The target is the BolA protein of Pneumocystis: MTARITAKKIEQALKERLDAVEAIIQDVSNGCGTSFRCKIVSERFANLNILARHRLVNNALKNEIDSLHAFSQEDYTPEEWNKLKENNVPK

The starting nanobody, numbered sequentially along its chain, is: DVQLVESGGGLVQAGGSLRLSCAASGFTIIDYLMYWGRQAPGKGREWVSGISSYTGNTAYASSVKGRFTISRDNAKNTLYLQMNNLKPEDTALYYCARVDASIDQSPPYLYWGQGTQVTVSS

Structure prediction before any mutation:
């Protein structure tokens, strides 16, 4: 039985293990650390279809995901992530 | 206010090198994903390179990989792009950007600088 998984721990793992340039993680289990939603940006996803990307992430986070109730991911290359930004609006 | 000021552009012969700088104010660059992009005359914007918050993971467009290097100096709050082996097709207005994104925000927002012109002659 593992201790609680945090969003920061998942973020660090993705940056270290998948060379992610962005990892945005939300605990969707009311702070229980059992269910997460994430957006992941890594050039390691290039030329991989959605299923292959999910497998790559799941393999990289095998120990963390095995203890979760739910893990939802949106996996982008940096080029895909940049194309989602049609608005250039200063705050 | 968030402000990004690019410099270091100019006219250079093919095969030459330039180093671009992006001085940031109003925020701390280590806290954000930072990009370099470029726009050639009559074309859309093209992503060039990015560097992640804190860890400094880098990524490059295939057209520049091996020739360009993104880096930052956190003490000077400045982003850099070292451009080697420049080609005429690298001619463009180069700009840096701060990427604002959150789990609930889609698409992410970009804060751009004014840009610095790079012209590569054959």
């Amino acid at each position: 039985m593992t201790a609680r998984i945090t969003a920061k721990k998942i973020e660090q793992a993705l940056k270290e293990r998948l060379d992610a340039v962005e990892a945005i993680i939300q605990d969707v289990s009311n702070g229980c650390g059992t269910s997460f939603r994430c957006k992941i940006v890594s050039e390691r996803f290039a030329n991989l279809n959605i299923l292959a990307r999910h497998r790559l992430v799941n393999n990289a986070l095998k120990n963390e995901i095995d203890s979760l109730h739910a893990f939802s991911q949106e996996d982008y290359t940096p080029e895909e992530w940049n194309k989602l930004k049609e608005n250039n609006v200063p705050k | 206010d968030v402000q990004l000021v690019e410099s270091g552009g100019g006219l250079v012969q093919a095969g030459g090198s330039l180093r671009l700088s992006c001085a940031a104010s109003g925020f701390t660059i280590i806290d954000y994903l930072m990009y370099w992009g470029r726009q050639a005359p009559g074309k859309g914007r093209e992503w060039v390179s990015g560097i992640s918050s804190y860890t400094g993971n880098t990524a490059y467009a295939s057209s520049v990989k091996g020739r360009f290097t993104i880096s930052r100096d956190n003490a000077k709050n400045t982003l850099y792009l070292q451009m080697n082996n420049l080609k005429p097709e690298d001619t463009a207005l180069y700009y840096c950007a701060r990427v604002d994104a959150s789990i609930d925000q889609s698409p992410p927002y970009l804060y751009w600088g004014q840009g610095t012109q790079v012209t590569v002659s054959s």

All structures and effects on binding below come from a structure prediction model, so they are presumably reasonable guesses and not measurements.

What happens when the starting nanobody receives the replacements Y35F/S106P?

This candidate is predicted to improve binding and becomes the reference, the design on which further replacements are made and against which they are judged. In CDR1, Y35 rests against target N82, while F35 keeps that contact and also meets target W81. Removing the hydroxyl may let the ring settle beside the tryptophan. In CDR3, position 106 only grazes target K39 as either serine or proline, though proline could stiffen the loop. Either replacement may account for the gain.

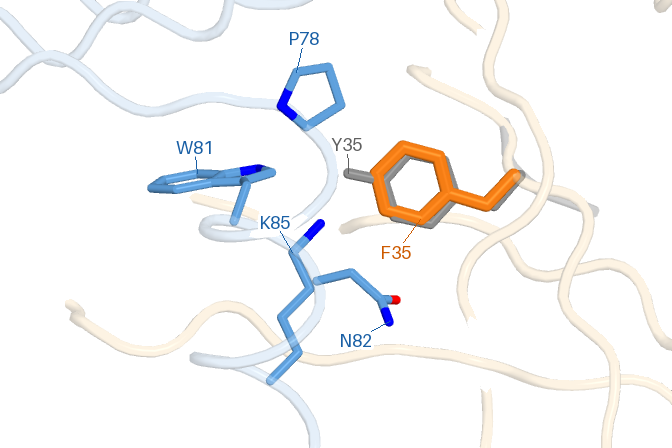
Y35F is shown with the old side chain in gray, the new one in orange and target residues P78, W81, N82 and K85 in blue. Each close-up shows one of several predicted models, with close polar atoms joined by dashes; some don't hold up in repeat predictions, and the text doesn't count them.

How does S53R/A59T, a pair in CDR2, compare with this reference?

It ranks far worse and is set aside. In the reference, S53 forms a hydrogen bond to target K15, and A59 lies against target E43 and P78. Both replacements add bulk, with arginine bringing a positive charge and threonine a branch next to the backbone. The candidate cannot be placed reliably on the target, and this pair alone does not show which change is responsible.

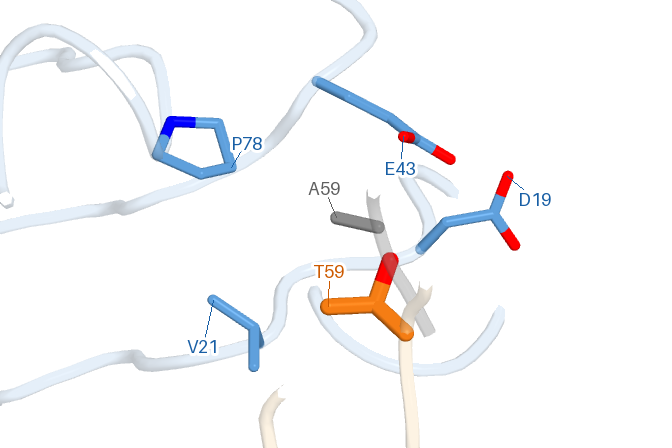
A59T is shown with target residues D19, V21, E43 and P78.

What does L33R/S102Y do, with one change in CDR1 and one in CDR3?

The modelled interface deteriorates sharply, leaving no dependable binding geometry. Binder L33 sits against target V21 and E22, whereas S102 only brushes target I24 and K39. Arginine might seem a partner for the glutamate, but it would also put a charge beside a nonpolar valine. That mismatch or the much larger ring at 102 could explain the loss.

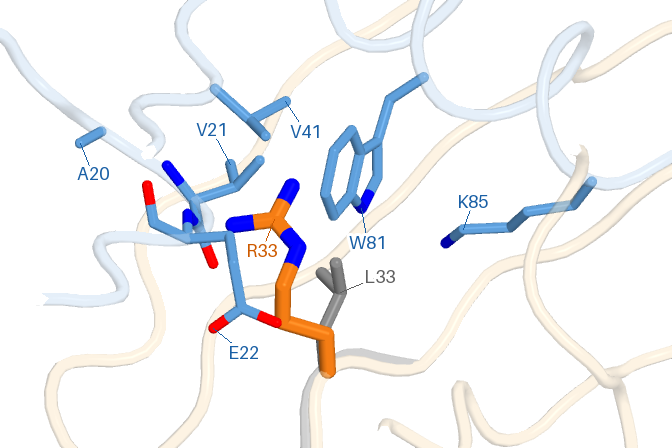
L33R, laid onto the reference pose, appears near target V21, E22, V41 and W81.

How does the CDR3 pair D104I/L110N fare?

It is predicted to be strongly damaging. Binder D104 forms a salt bridge with target R37, and L110 makes only glancing contact with target N82 and K85. Isoleucine puts a branched hydrophobic group where a charge was, while asparagine makes a nonpolar position polar. With no trustworthy model of the new complex, the loss cannot be assigned to the missing salt bridge or to either new side chain.

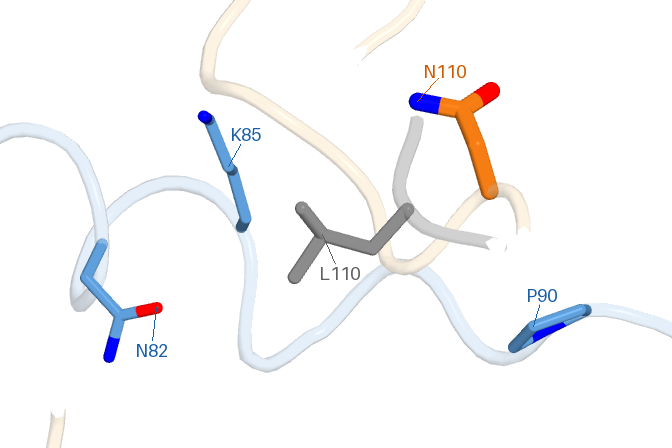
L110N is overlaid on the reference pose beside target N82, K85 and P90.

What follows from S52F/I103M?

Predicted binding is greatly impaired, and the new contacts are uncertain. In CDR2, the small S52 lies against target V21, where a phenyl ring may not fit. In CDR3, I103 nestles among the target strand residues I24, Q26, R37, C38 and K39, with backbone hydrogen bonds to R37 and K39. Methionine remains hydrophobic but is longer and more flexible, so it may match that surface less well. Either change could be at fault.

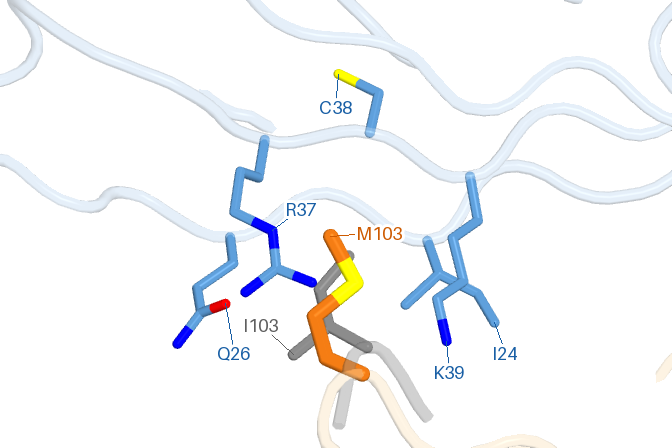
I103M is shown among target I24, Q26, R37, C38 and K39.

Where does T58V/S102M rank?

It ranks far worse than the reference, with no convincing placement on the target. Binder T58, in CDR2, only skims target V21 and E43, much as S102 skims target I24 and K39. Both replacements exchange a hydroxyl-bearing side chain for a nonpolar one, but such faint contacts do not explain so large a loss.

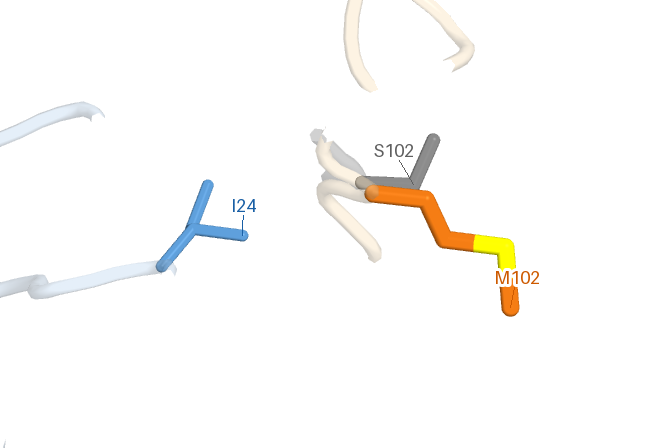
S102M is shown next to target I24.

What is the effect of S52T/I103P?

This pair is predicted to be highly damaging. Threonine adds a methyl group where binder S52 meets target V21. Proline removes the backbone NH at 103 and restricts the chain just where I103 hydrogen-bonds to target R37 and K39. Disturbing that pairing is a plausible cause, although crowding at 52 may contribute, and the candidate's structure is too uncertain to decide.

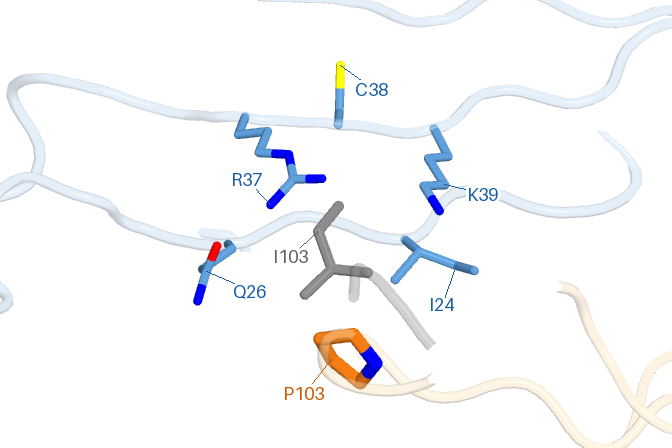
I103P, placed on the reference pose, is drawn with target I24, Q26, R37, C38 and K39.

How does the interface respond to L33I/I103W?

It deteriorates severely in the model, and no clear binding mode emerges. Isoleucine keeps the size of binder L33 but moves its branch point, which could alter the fit against target V21 and E22. Tryptophan is far larger than I103 and may be hard to seat on the target's strands without displacing the backbone. Keeping both positions hydrophobic is apparently not enough.

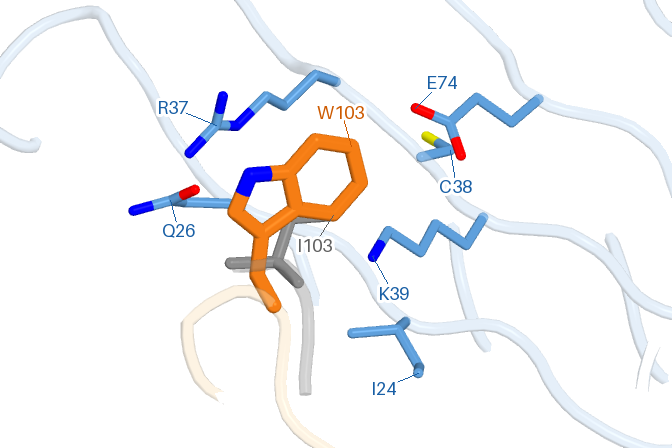
I103W is shown with target I24, Q26, R37, C38, K39 and E74.

What about I103V/Q105Y, both in CDR3?

The candidate ranks much worse, and its position on the target is unresolved. Valine preserves the branching of I103 but is one carbon shorter, so it may cover the patch around target I24 and C38 less fully. Binder Q105 touches target K39 only lightly, and tyrosine would put a rigid ring there. The two effects cannot be separated.

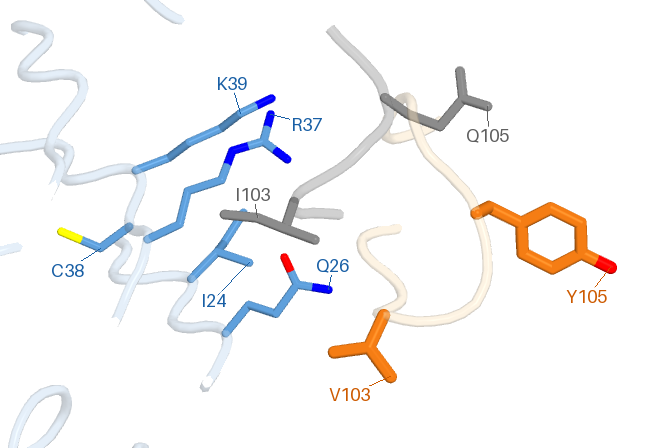
I103V/Q105Y is superimposed on the reference pose with target I24, Q26, R37, C38 and K39.

And if the same positions receive I103D/Q105E?

These replacements are predicted to impair binding severely. Acidic side chains might look complementary to target R37 and K39, but the prediction offers no reliable complex in which they pair. Binder I103 provides nonpolar packing that extends to target I24 and C38, and burying an aspartate there would probably be costly because it must shed water. The glutamate at 105 may also play a part.

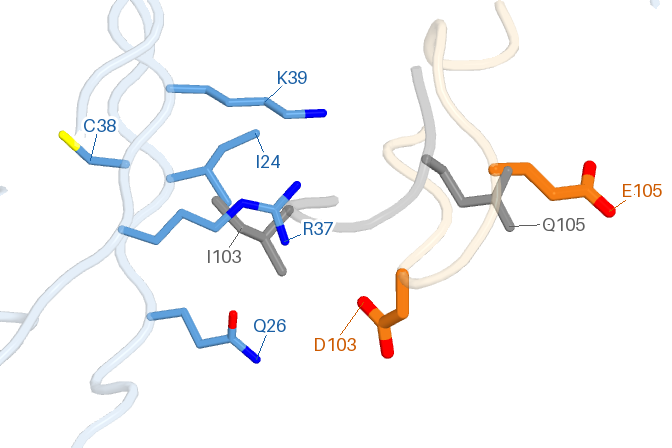
I103D/Q105E, laid onto the reference pose, is drawn with target I24, Q26, R37, C38 and K39.

What does S52M do on its own?

It is predicted to be very damaging, and here the cause is a single replacement. Binder S52 fits against target V21, whereas the methionine candidate finds no settled orientation. Phenylalanine and threonine at this position also appeared in poorly ranked candidates. All are larger than serine, which suggests that little room is available.

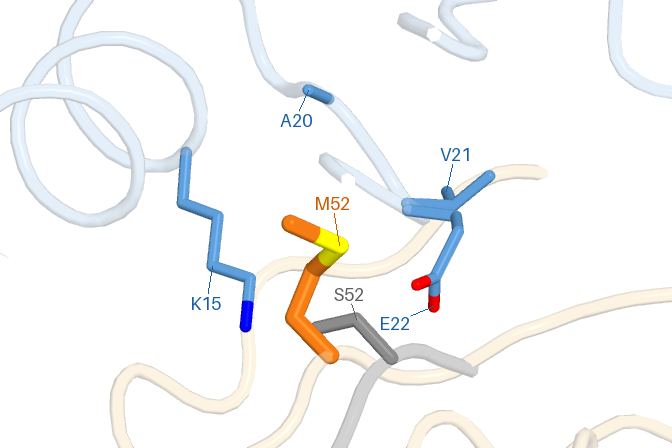
S52M is shown beside target K15, A20, V21 and E22.

How does S53Q/Y109N compare with the reference?

It ranks far worse, without a credible bound structure. Glutamine can form hydrogen bonds, as binder S53 does with target K15, but holds its neutral polar group farther out. In CDR3, Y109 has only marginal contact with target N88, and asparagine removes its ring. These contacts do not reveal which change matters.

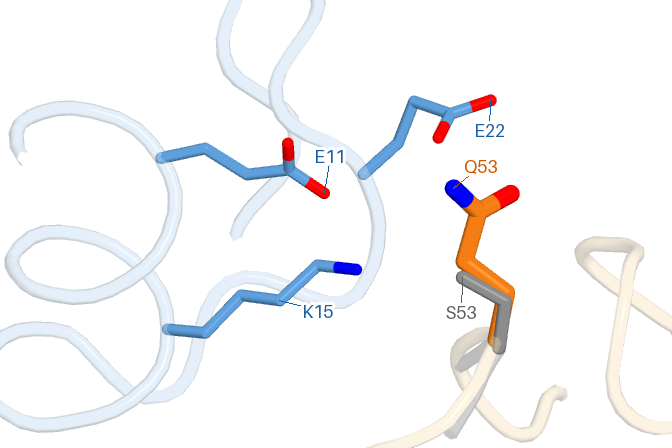
S53Q is overlaid on the reference pose near target E11, K15 and E22.

What comes of A101V in CDR3?

The modelled interface deteriorates greatly. The methyl group of binder A101 rests on target W81, and valine adds two carbons close to the backbone. Its own contacts cannot be read with confidence, but the likely explanation is a snug fit against the tryptophan that leaves no space for a branch.

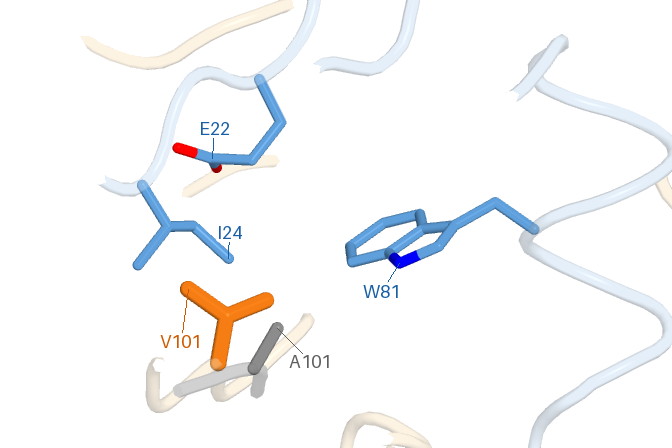
A101V is shown with target E22, I24 and W81.

How do the neighbouring replacements Y109W/L110F fare?

Together they are predicted to impair binding heavily, and the complex becomes ill defined. Binder Y109 just reaches target N88, while L110 brushes target N82 and K85. Larger aromatic groups could in principle extend such contacts, but could also reshape CDR3. The light contacts in the reference leave the loss unexplained.

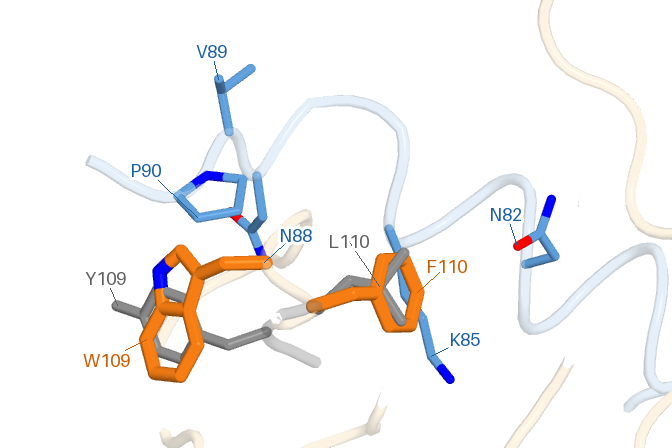
Y109W/L110F, placed on the reference pose, appears with target N82, K85, N88, V89 and P90.

What is the result of N57F/L110Y?

This candidate ranks much worse and yields no dependable arrangement. In CDR2, N57 hydrogen-bonds to the backbone of target K15 and A20 and lies against target D19. A phenylalanine side chain cannot make those bonds, so their loss is a reasonable suspect. Tyrosine at binder position 110, near target N82 and K85, may share the blame.

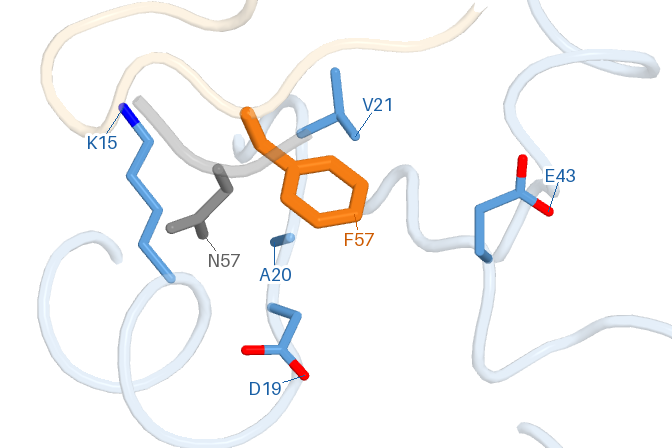
N57F is shown among target K15, D19, A20, V21 and E43.

What happens with S53R alone?

It is predicted to be strongly advantageous and joins Y35F/S106P in the new reference. Where serine made a hydrogen bond to target K15, R53 forms salt bridges with target E11 and E22. Its positive charge lies close to that of K15, but reaching the acidic residues apparently outweighs the repulsion. Since S53R/A59T ranked far worse on the same background, the damage there points to A59T, perhaps through crowding against target E43 and P78.

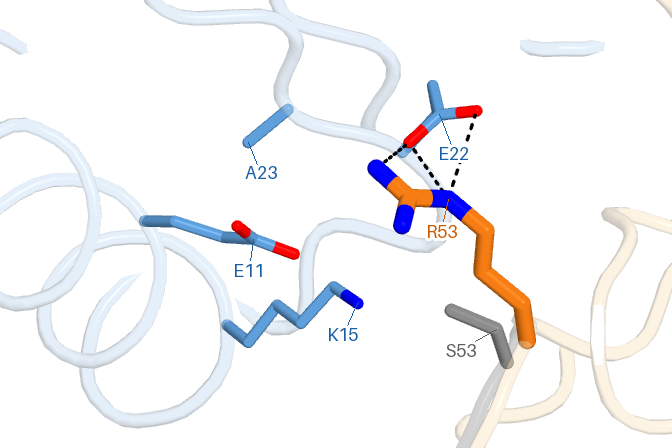
S53R is shown with target E11, K15, E22 and A23.

What does D104G/P107Y do to the reference that now carries R53?

The modelled interface improves, and both replacements are kept. Binder P107 lay against target L84 and K85, and Y107 retains these contacts while extending along the helix to target N88. G104 gives up the salt bridge to target R37 and has no consistent contact. The tyrosine's broader surface may compensate, or glycine may relax the loop, but neither is tested alone. The salt bridge thus appears dispensable, at least in this setting.

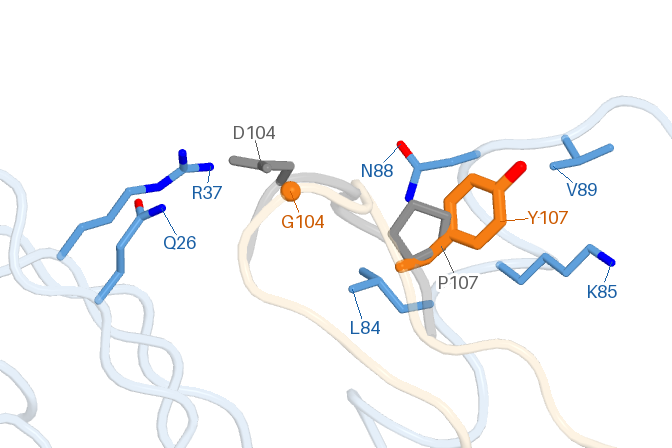
D104G/P107Y is shown with target Q26, R37, L84, K85, N88 and V89.

The best design overall carries Y35F/S53R/D104G/S106P/P107Y, ranks far better than the start and has a confidently predicted interface. Its sequence is: DVQLVESGGGLVQAGGSLRLSCAASGFTIIDYLMFWGRQAPGKGREWVSGISRYTGNTAYASSVKGRFTISRDNAKNTLYLQMNNLKPEDTALYYCARVDASIGQPYPYLYWGQGTQVTVSS

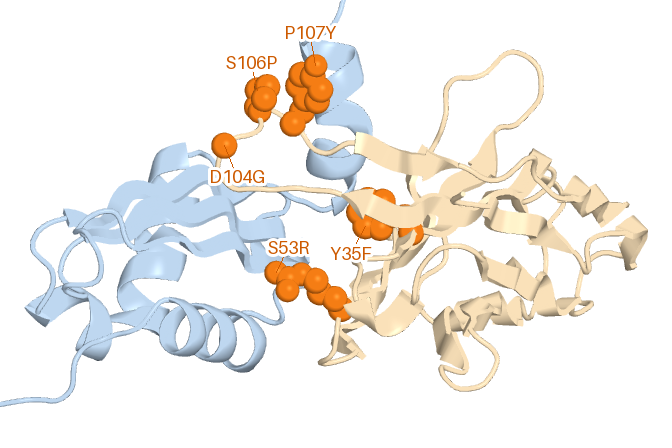
The whole final complex is shown with the target in pale blue, the binder in pale orange and the side chains that differ from the start as orange spheres.

For this target, the predictions favor a binder that engages both the strands and the helix containing W81. On the strands, they favor isoleucine at binder position 103, covering the patch around target I24 and C38 while its backbone bonds to target R37 and K39. Every candidate that changed it ranked far worse, although each also carried another replacement. Along the helix, the favored surface is nonpolar and rich in rings: binder F35, framework W47, Y107 and P108 lie against the stretch from target P78 to N88, with a small alanine at 101 against target W81.

In CDR2, the clearest predicted gain comes from a long, positive arginine at 53 that reaches target E11 and E22. Around it, the best model keeps binder L33 and a small S52 against target V21, N57 bonded to the target backbone, and a compact A59 beside target E43. The binder's framework residues R45 and K65 add salt bridges to target E86 and E43, respectively, though no candidate tests them.

The predictions argue most directly against added bulk at binder positions 52, 59 and 101. Less directly, they disfavor charge at 33 or 103 and the loss of hydrogen bonding at 57. They also counsel care at lightly contacting positions such as 102, 109 and 110, where every paired replacement tried ranked far worse.